# Mutating a nanobody against a DinB-like domain-containing protein

The target is a DinB-like domain-containing protein from Flavobacteriales.

Target sequence: MITKPTELNTSKYFAGYVNLAKGGALIESLEDACEEALVVYQKVSEEQAEFAYADGKWTVKQLVQHVIDTERVFGYRALSIARGDQQNLCGFEEDAFASNDHASLRSWEDIIREYVIVRESTIALFDSFAEAVLDNAGTANGVGFTPRVLGWVLSGHDTHHLNVLKERYLINF

Starting nanobody, numbered sequentially along the chain: DVQLQASGGGSVQAGGSLRLSCVASQNVSGLFFMGWYRQVPGSQRERVALISSVSTRYAGSVEGRFTISRDNAKNSIYLQMNNLKPEDSAVYYCRALRFRYYWGQGTQVTVSS

The predicted pose of the binder on its target:
Amino acid sequence: MITKPTELNTSKYFAGYVNLAKGGALIESLEDACEEALVVYQKVSEEQAEFAYADGKWTVKQLVQHVIDTERVFGYRALSIARGDQQNLCGFEEDAFASNDHASLRSWEDIIREYVIVRESTIALFDSFAEAVLDNAGTANGVGFTPRVLGWVLSGHDTHHLNVLKERYLINF
Amino acid sequence: DVQLQASGGGSVQAGGSLRLSCVASQNVSGLFFMGWYRQVPGSQRERVALISSVSTRYAGSVEGRFTISRDNAKNSIYLQMNNLKPEDSAVYYCRALRFRYYWGQGTQVTVSS
Repeated sequence: MITKPTELNTSKYFAGYVNLAKGGALIESLEDACEEALVVYQKVSEEQAEFAYADGKWTVKQLVQHVIDTERVFGYRALSIARGDQQNLCGFEEDAFASNDHASLRSWEDIIREYVIVRESTIALFDSFAEAVLDNAGTANGVGFTPRVLGWVLSGHDTHHLNVLKERYLINF
Repeated sequence: DVQLQASGGGSVQAGGSLRLSCVASQNVSGLFFMGWYRQVPGSQRERVALISSVSTRYAGSVEGRFTISRDNAKNSIYLQMNNLKPEDSAVYYCRALRFRYYWGQGTQVTVSS
């Protein structure tokens, strides 16, 4: 069972996501967040998935692709740190990734399918970690992390963007 | 697309047992989140049990009495229901996830006191 960290040795920004994450066990938290997200995602039509609530904001497709991309990047960080990597791992440019994701060329169903596949991969990864490695100290983009923290950040990040989707993108339905 | 066939419902006295089966048209090892849900008339479906590649989870009202399992060789999931109570009476549905939710047709469970 992977509980929330007792000490948040990470930036205030990422600590906010840990605090937003629901539940007391990480695997259950990731499963519940996925189920909640799919309830919302399956209400979104193809037309709505191209919607951005304001000029310069991501479409629904881009927002969900950002969630997927972040999960892949943070999954790699968790893997690397669990394996003992001491390097300062690279950051990524979220807006550049979103601008180049070509999400408008993909069906909404295809993006949802990728979301699920990546979540299953993340769950399998964290389930594979021995207790001894969950608190390995590492660094990514100059910020301190452990595999435990990264997992809880992912759950909270998912919840955050689900709230953004409900509050900003679907407010007029 | 995935087609799900649920079976095994019926009538039983309180304290009894039933085993529900759900057969999938595709290999269940490729289906990620599978589960059992139940619905009484006038209510929303509630999750009873969930099985993933790594865990099983249960609603608090059924924990310790119900067991979800998967048999990949038979493309099936099961719900073993022990020590049944009248409040367990409902239509039970299996659900599977691939890229969206797929639902089986319901099977009625009726528990008499």

Nothing here is measured: all structures and effects on binding are a model's predictions.

## Trial 1: F to H at position 32

The binder's F32, in CDR1, lies against target V116, I117 and E120. With H in its place, the design ranks about level with the start, which remains the working design. H32 loses I117 but hydrogen-bonds to E120, so a polar gain may offset the lost packing.

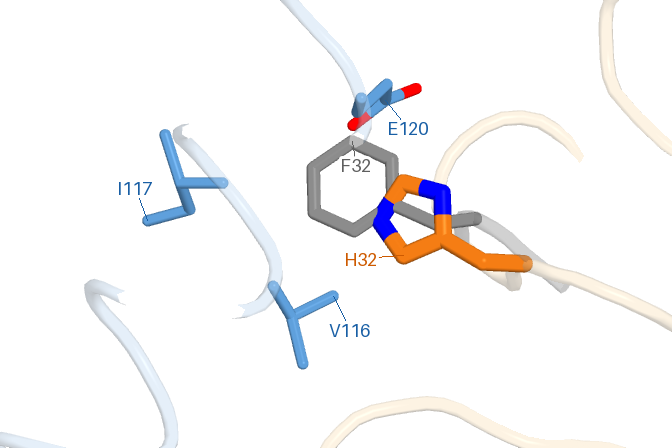
F to H at position 32 beside target V116, I117 and E120, with the old side chain gray, the new one orange and target residues blue. Each close-up shows one of several predicted models, with close polar atoms joined by dashes; only those that persist from model to model count as bonds in the text.

## Trial 2: S to F at position 53, V to N at position 54

In CDR2, S53 hydrogen-bonds to target E120, while V54 touches target I123 and D127. The double mutant ranks lower and is dropped. The model cannot place it reliably. Losing the hydroxyl or the nonpolar contact could each be responsible.

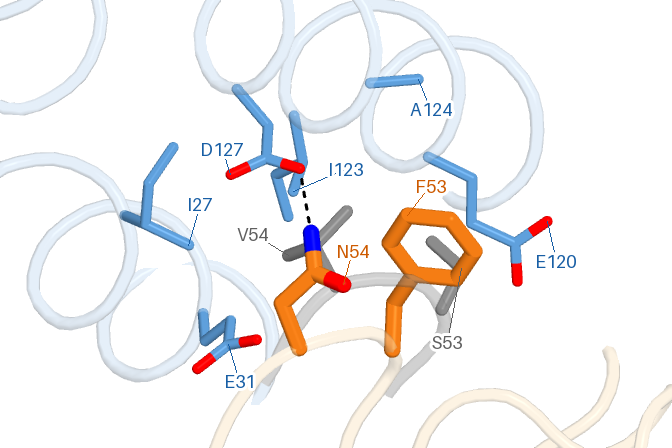
S to F at position 53 and V to N at position 54, near target E120, I123 and D127.

## Trial 3: S to P at position 55

S55, also in CDR2, donates a hydrogen bond to target E31. Proline ranks lower and is not kept. Its binding geometry is uncertain, but proline has no hydrogen-bond donor and restricts the backbone, either of which could unsettle the loop.

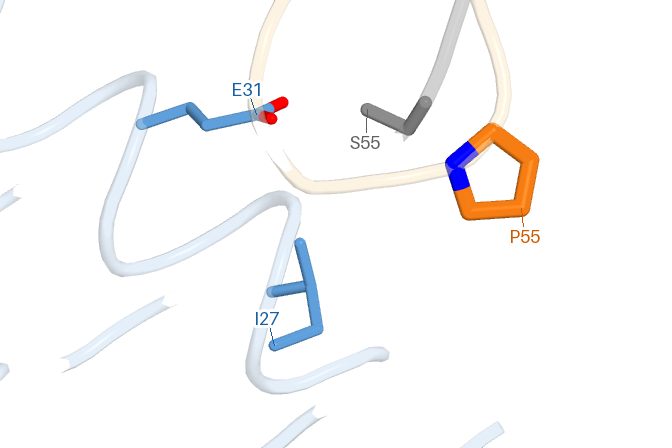
S to P at position 55, overlaid on the earlier pose beside target I27 and E31.

## Trial 4: V to A at position 54

V54 rests on target I123 and D127. Shortened to A, it gives a design that ranks far higher and becomes the working design.

The nanobody shifts. A54 meets target I27 and E28 and bonds to E31 through its backbone, while binder L31 gains target E31, V116 and R119. Framework Y37 and R47 lose their links to target E35 and D32, respectively. The smaller side chain probably permits a better overall seating.

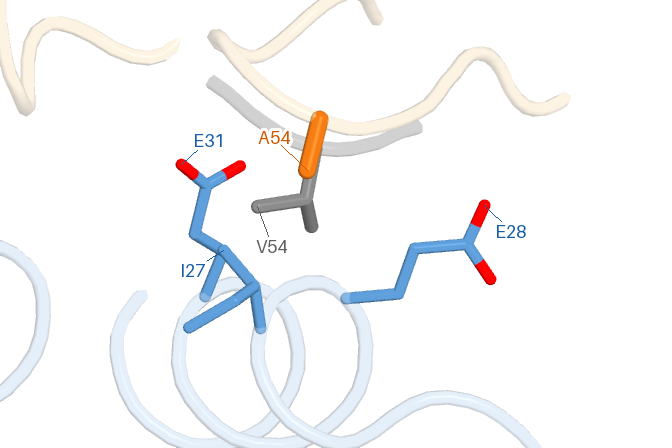
V to A at position 54 near target I27, E28 and E31, with the old binder overlaid on the new pose.

## Trial 5: T to I at position 56

T56 in CDR2 has no consistent contact with the target. The mutant ranks far lower and is discarded. I56 makes no lasting contact either, yet binder L31 loses its new packing and R47 regains target D32. The effect seems indirect, perhaps through loop shape.

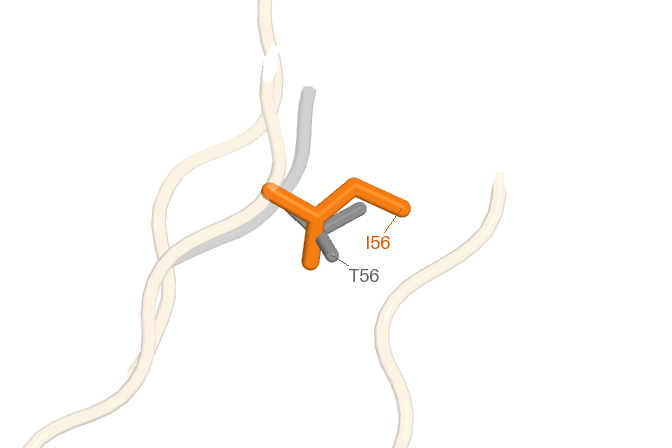
T to I at position 56, with the old binder overlaid on the new pose and no target residue close enough to draw.

## Trial 6: G to S at position 30, F to Y at position 99

G30 in CDR1 only grazes target E120. F99 in CDR3 contacts target R113 and V116, and its backbone bonds to Q42. Together the mutations rank far lower, and neither is kept. No dependable arrangement emerges, and this trial cannot separate their effects.

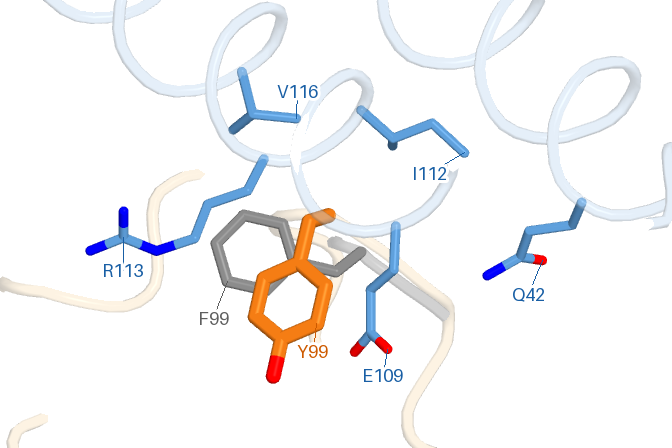
F to Y at position 99 among target Q42, R113 and V116.

## Trial 7: S to R at position 53, R to W at position 98

S53 now bonds to target E31 through both backbone and side chain. R98 in CDR3 touches target V116 and forms a salt bridge with E120. This pair ranks far lower, leaving the working design unchanged.

R53 takes up a bridge to E120, W98 only brushes V116, and binder L31 loses packing. Relocating the positive charge apparently fails to compensate for the lost contacts.

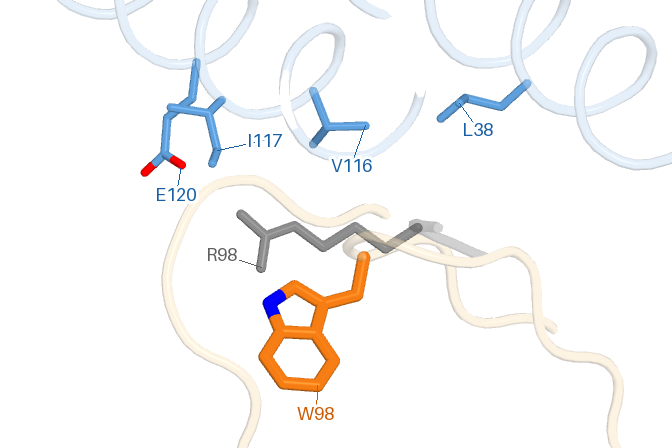
R to W at position 98 near target V116 and E120.

## Trial 8: Y to I at position 101

Y101 in CDR3 leans on target Q42. Isoleucine ranks far higher and is carried forward. It still touches Q42, while binder L97 moves from Q42 to target E35. A more compact side chain may let CDR3 settle, though such modest contact changes hardly explain the size of the gain.

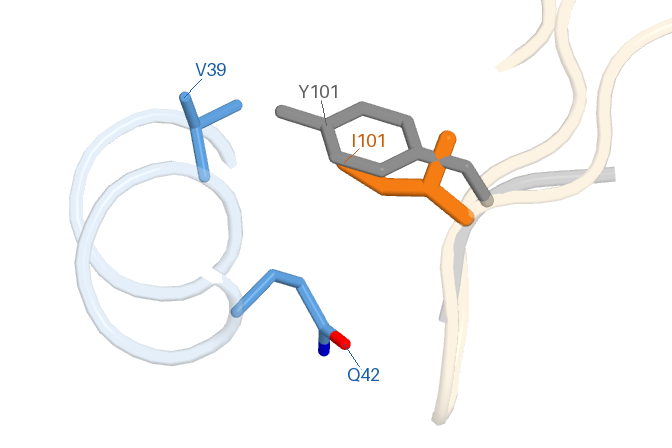
Y to I at position 101 beside target V39 and Q42.

## Trial 9: A to V at position 54

A54 touches target E28 and makes a backbone hydrogen bond to E31. Restoring V ranks lower, so A stays. V54 returns to target I123 and D127 and gives up the backbone bond, suggesting that alanine better suits the loop with its present neighbors.

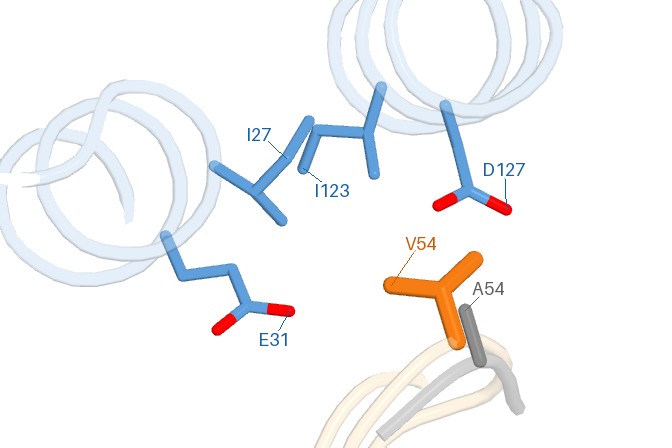
A to V at position 54 near target E31, I123 and D127, with the old binder overlaid on the new pose.

## Trial 10: S to T at position 55

S55 currently sits against target E28. The T variant ranks lower and is set aside. T55 contacts target I27 and hydrogen-bonds to E31, but binder L31 loses target E31, R119 and I123. The local gain seems to cost more in CDR1.

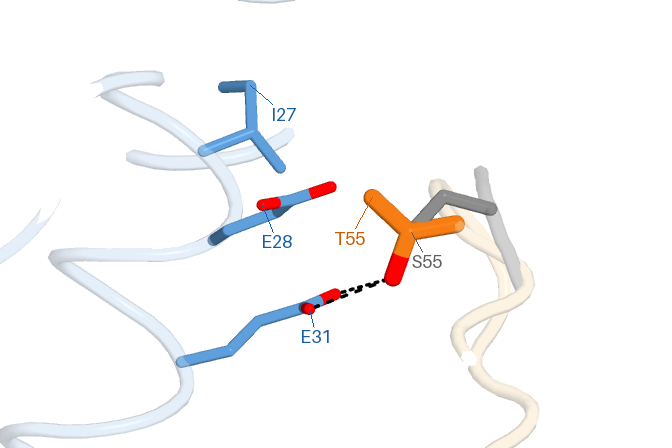
S to T at position 55 near target I27, E28 and E31, with the old binder overlaid on the new pose.

## Trial 11: F to M at position 99

F99 covers target R113, V116 and I117, with a backbone bond to Q42. Methionine ranks far lower, and F is retained. The mutant has no trustworthy placement; a flexible chain plausibly covers this largely nonpolar patch less well than a flat ring.

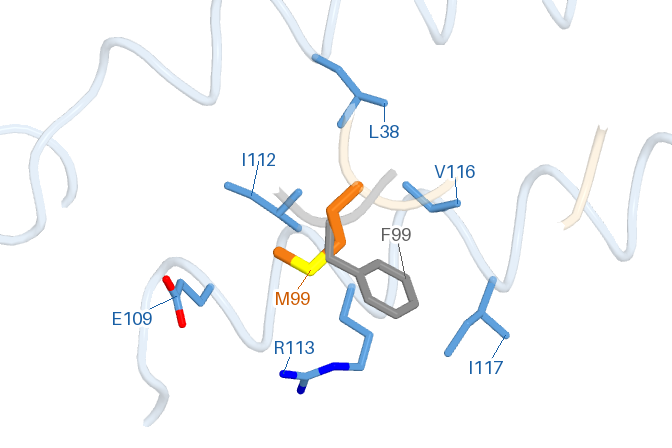
F to M at position 99 beside target R113, V116 and I117.

## Trial 12: G to D at position 30

G30 makes no persistent target contact. With D there, the design ranks far lower and is dropped. D30 also stays clear of the target, but the nanobody moves and its L31 loses target E31, R119 and E120. Both substitutions at position 30 appear in much lower-ranked designs, so CDR1 may need glycine's backbone freedom.

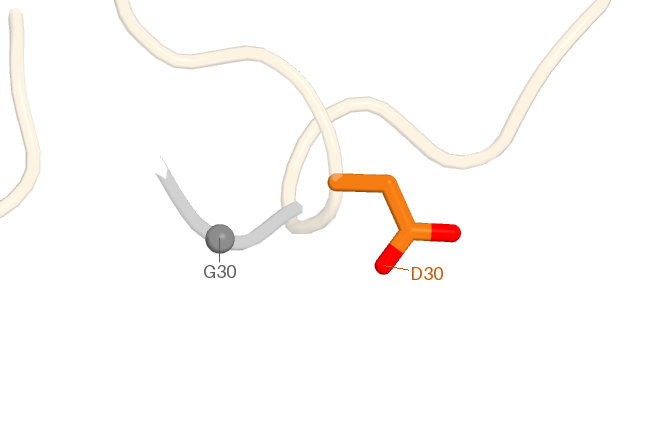
G to D at position 30, with the old binder overlaid on the new pose and no target residue within drawing range.

## Trial 13: F to R at position 33, S to T at position 55, L to V at position 97

F33 in CDR1 lies across target E31, C34, E35 and L38. S55 touches target E28, and L97 in CDR3 touches E35 and L38. The triple mutant ranks higher and becomes the working design.

The pose changes, and R33 forms salt bridges with target E31, D32 and E35. T55 meets I27 and E28 and bonds to E31, while V97 keeps E35. Binder L31 loses contacts as F32 gains target E31, C34 and V116. Arginine suits this acidic cluster, but no mutation can be credited individually. T55 ranked lower alone, so its value seems to depend on context.

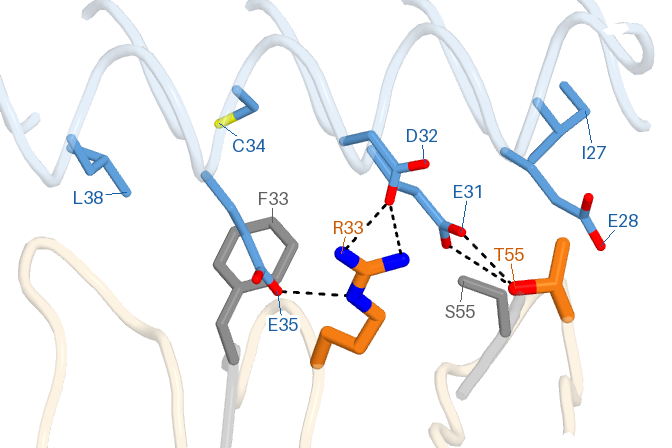
F to R at position 33 and S to T at position 55, beside target I27, E31, D32 and E35.

## Trial 14: F to L at position 32

F32 now spans two target helices, touching E31, C34 and E35 on one and V116, R119, E120 and I123 on the other. Leucine ranks lower and is not adopted. L32 reaches only C34, and binder R47 loses its bridge to target D32. A ring probably fills this space better, consistent with histidine being tolerated in the earlier pose.

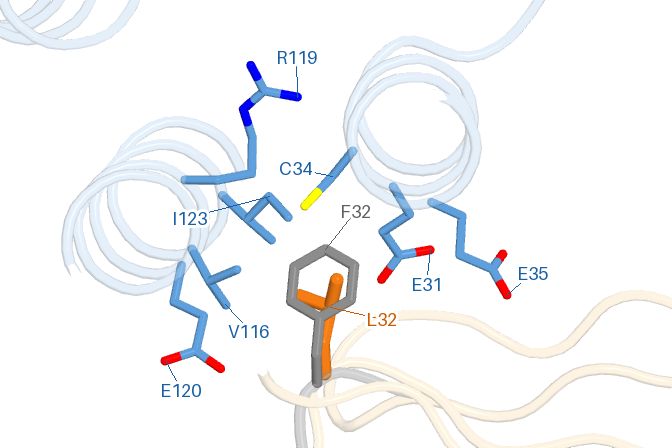
F to L at position 32 among target E31, C34, V116 and I123.

## Trial 15: A to V at position 54, R to N at position 57

A54 now only skims target I27, E31, I123 and D127. R57 in CDR2 touches target E28 and forms salt bridges with E28 and D32. The combination ranks higher, and both mutations enter the working design.

V54 packs against I27, I123 and D127, N57 keeps the E28 contact without the bridges, and binder I101 gains target L38. Valine may fill room opened by the changed pose, although its contribution cannot be separated from that of N57.

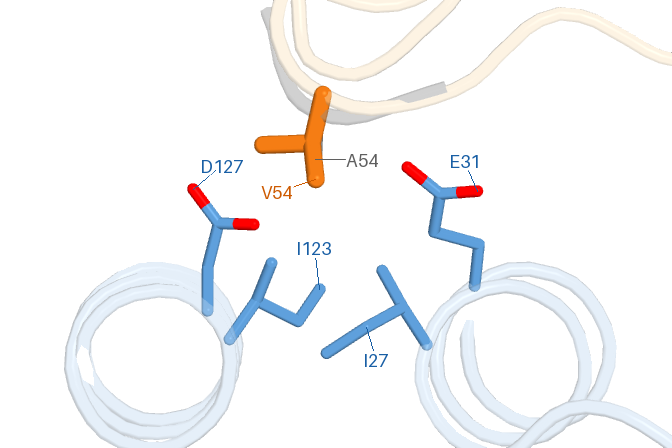
A to V at position 54 beside target I27, I123 and D127.

## Trial 16: F to Y at position 99

F99 lies on target R113, V116 and I117. Tyrosine ranks about the same, and the working design keeps F. Y99 preserves those contacts, suggesting that the ring is what matters. This also casts suspicion on S30 in trial 6, though the background differs.

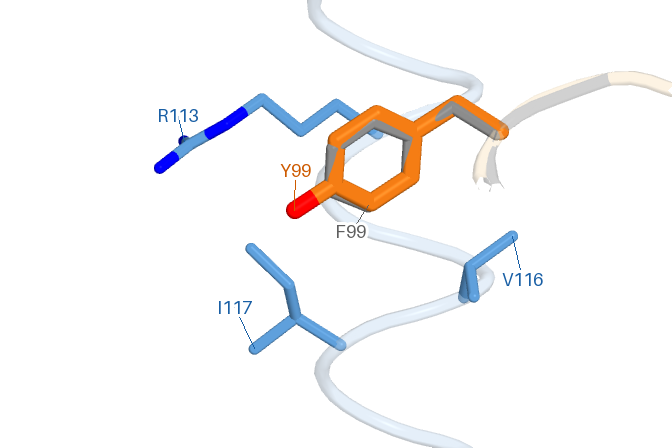
F to Y at position 99 against target R113, V116 and I117.

## Trial 17: T to I at position 56, V to N at position 97

T56 makes marginal contact with target E28, and V97 rests on target E35. The result ranks far lower, and both mutations are discarded. I56 remains peripheral, N97 moves to target L38, and binder F32 loses target E35, V116 and R119. I56 was costly alone, so N97 need not be the cause.

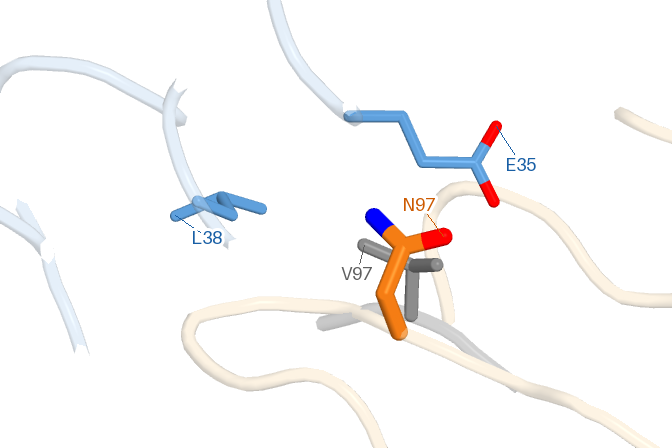
V to N at position 97 near target E35 and L38.

## Trial 18: F to Q at position 32, S to G at position 52, I to T at position 101

F32 bridges the two target helices, and S52 in CDR2 hydrogen-bonds to target E31. I101 contacts target L38 and V39, with a backbone bond to Q42. This variant ranks far lower and is dropped. Its placement is unresolved; removing a ring, a hydroxyl and nonpolar bulk together probably takes away too much support.

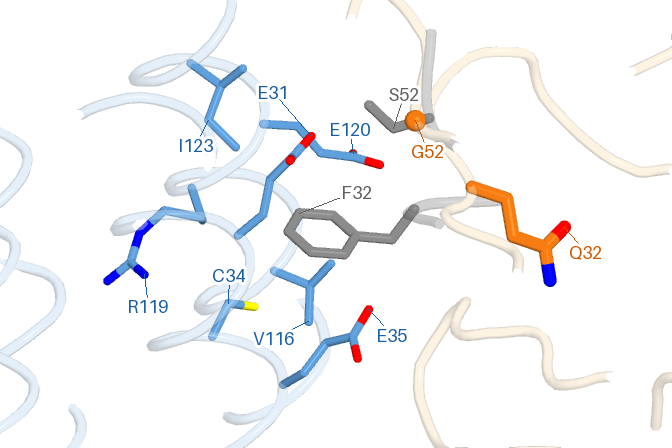
F to Q at position 32 and S to G at position 52, overlaid on the earlier pose near target E31, C34, V116 and I123.

## The final design and what the target favors

The design from trial 15 is the best overall. It ranks far higher than the start and has a confidently predicted interface. Its changes are R33, T55, N57, V97 and I101, with position 54 back at V.

Final sequence: DVQLQASGGGSVQAGGSLRLSCVASQNVSGLFRMGWYRQVPGSQRERVALISSVTTNYAGSVEGRFTISRDNAKNSIYLQMNNLKPEDSAVYYCRAVRFRIYWGQGTQVTVSS

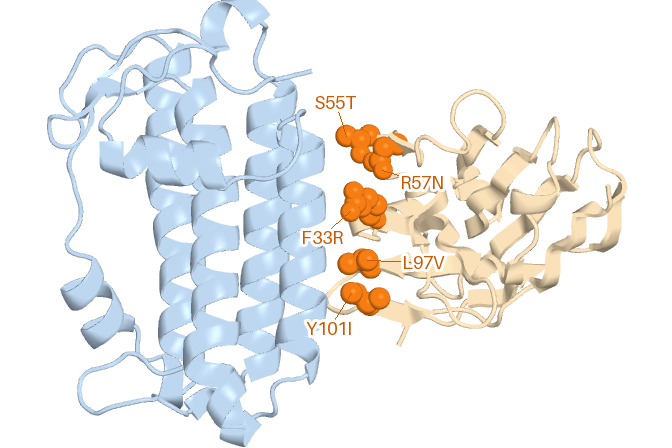
The final complex, with the target pale blue, the binder pale orange and side chains that differ from the start as orange spheres.

The predictions favor positive charges and hydrogen-bond donors facing the target's acidic residues. Binder R33 engages target E31, D32 and E35, supported by R47 at D32 and R95 at E35, while R98 pairs with E120. The binder's S52 and T55 bond to target E31.

They also favor aromatic rings at binder positions 32, between the helices, and 99, over target R113, V116 and I117. Compact nonpolar I101 suits target L38 and V39. At binder position 54, the choice between A and V appears to depend on the pose and neighboring residues.

The predictions argue against L at binder position 32, M at 99 and P at 55. They also favor leaving G30 and T56 alone, even though neither has much contact with the target.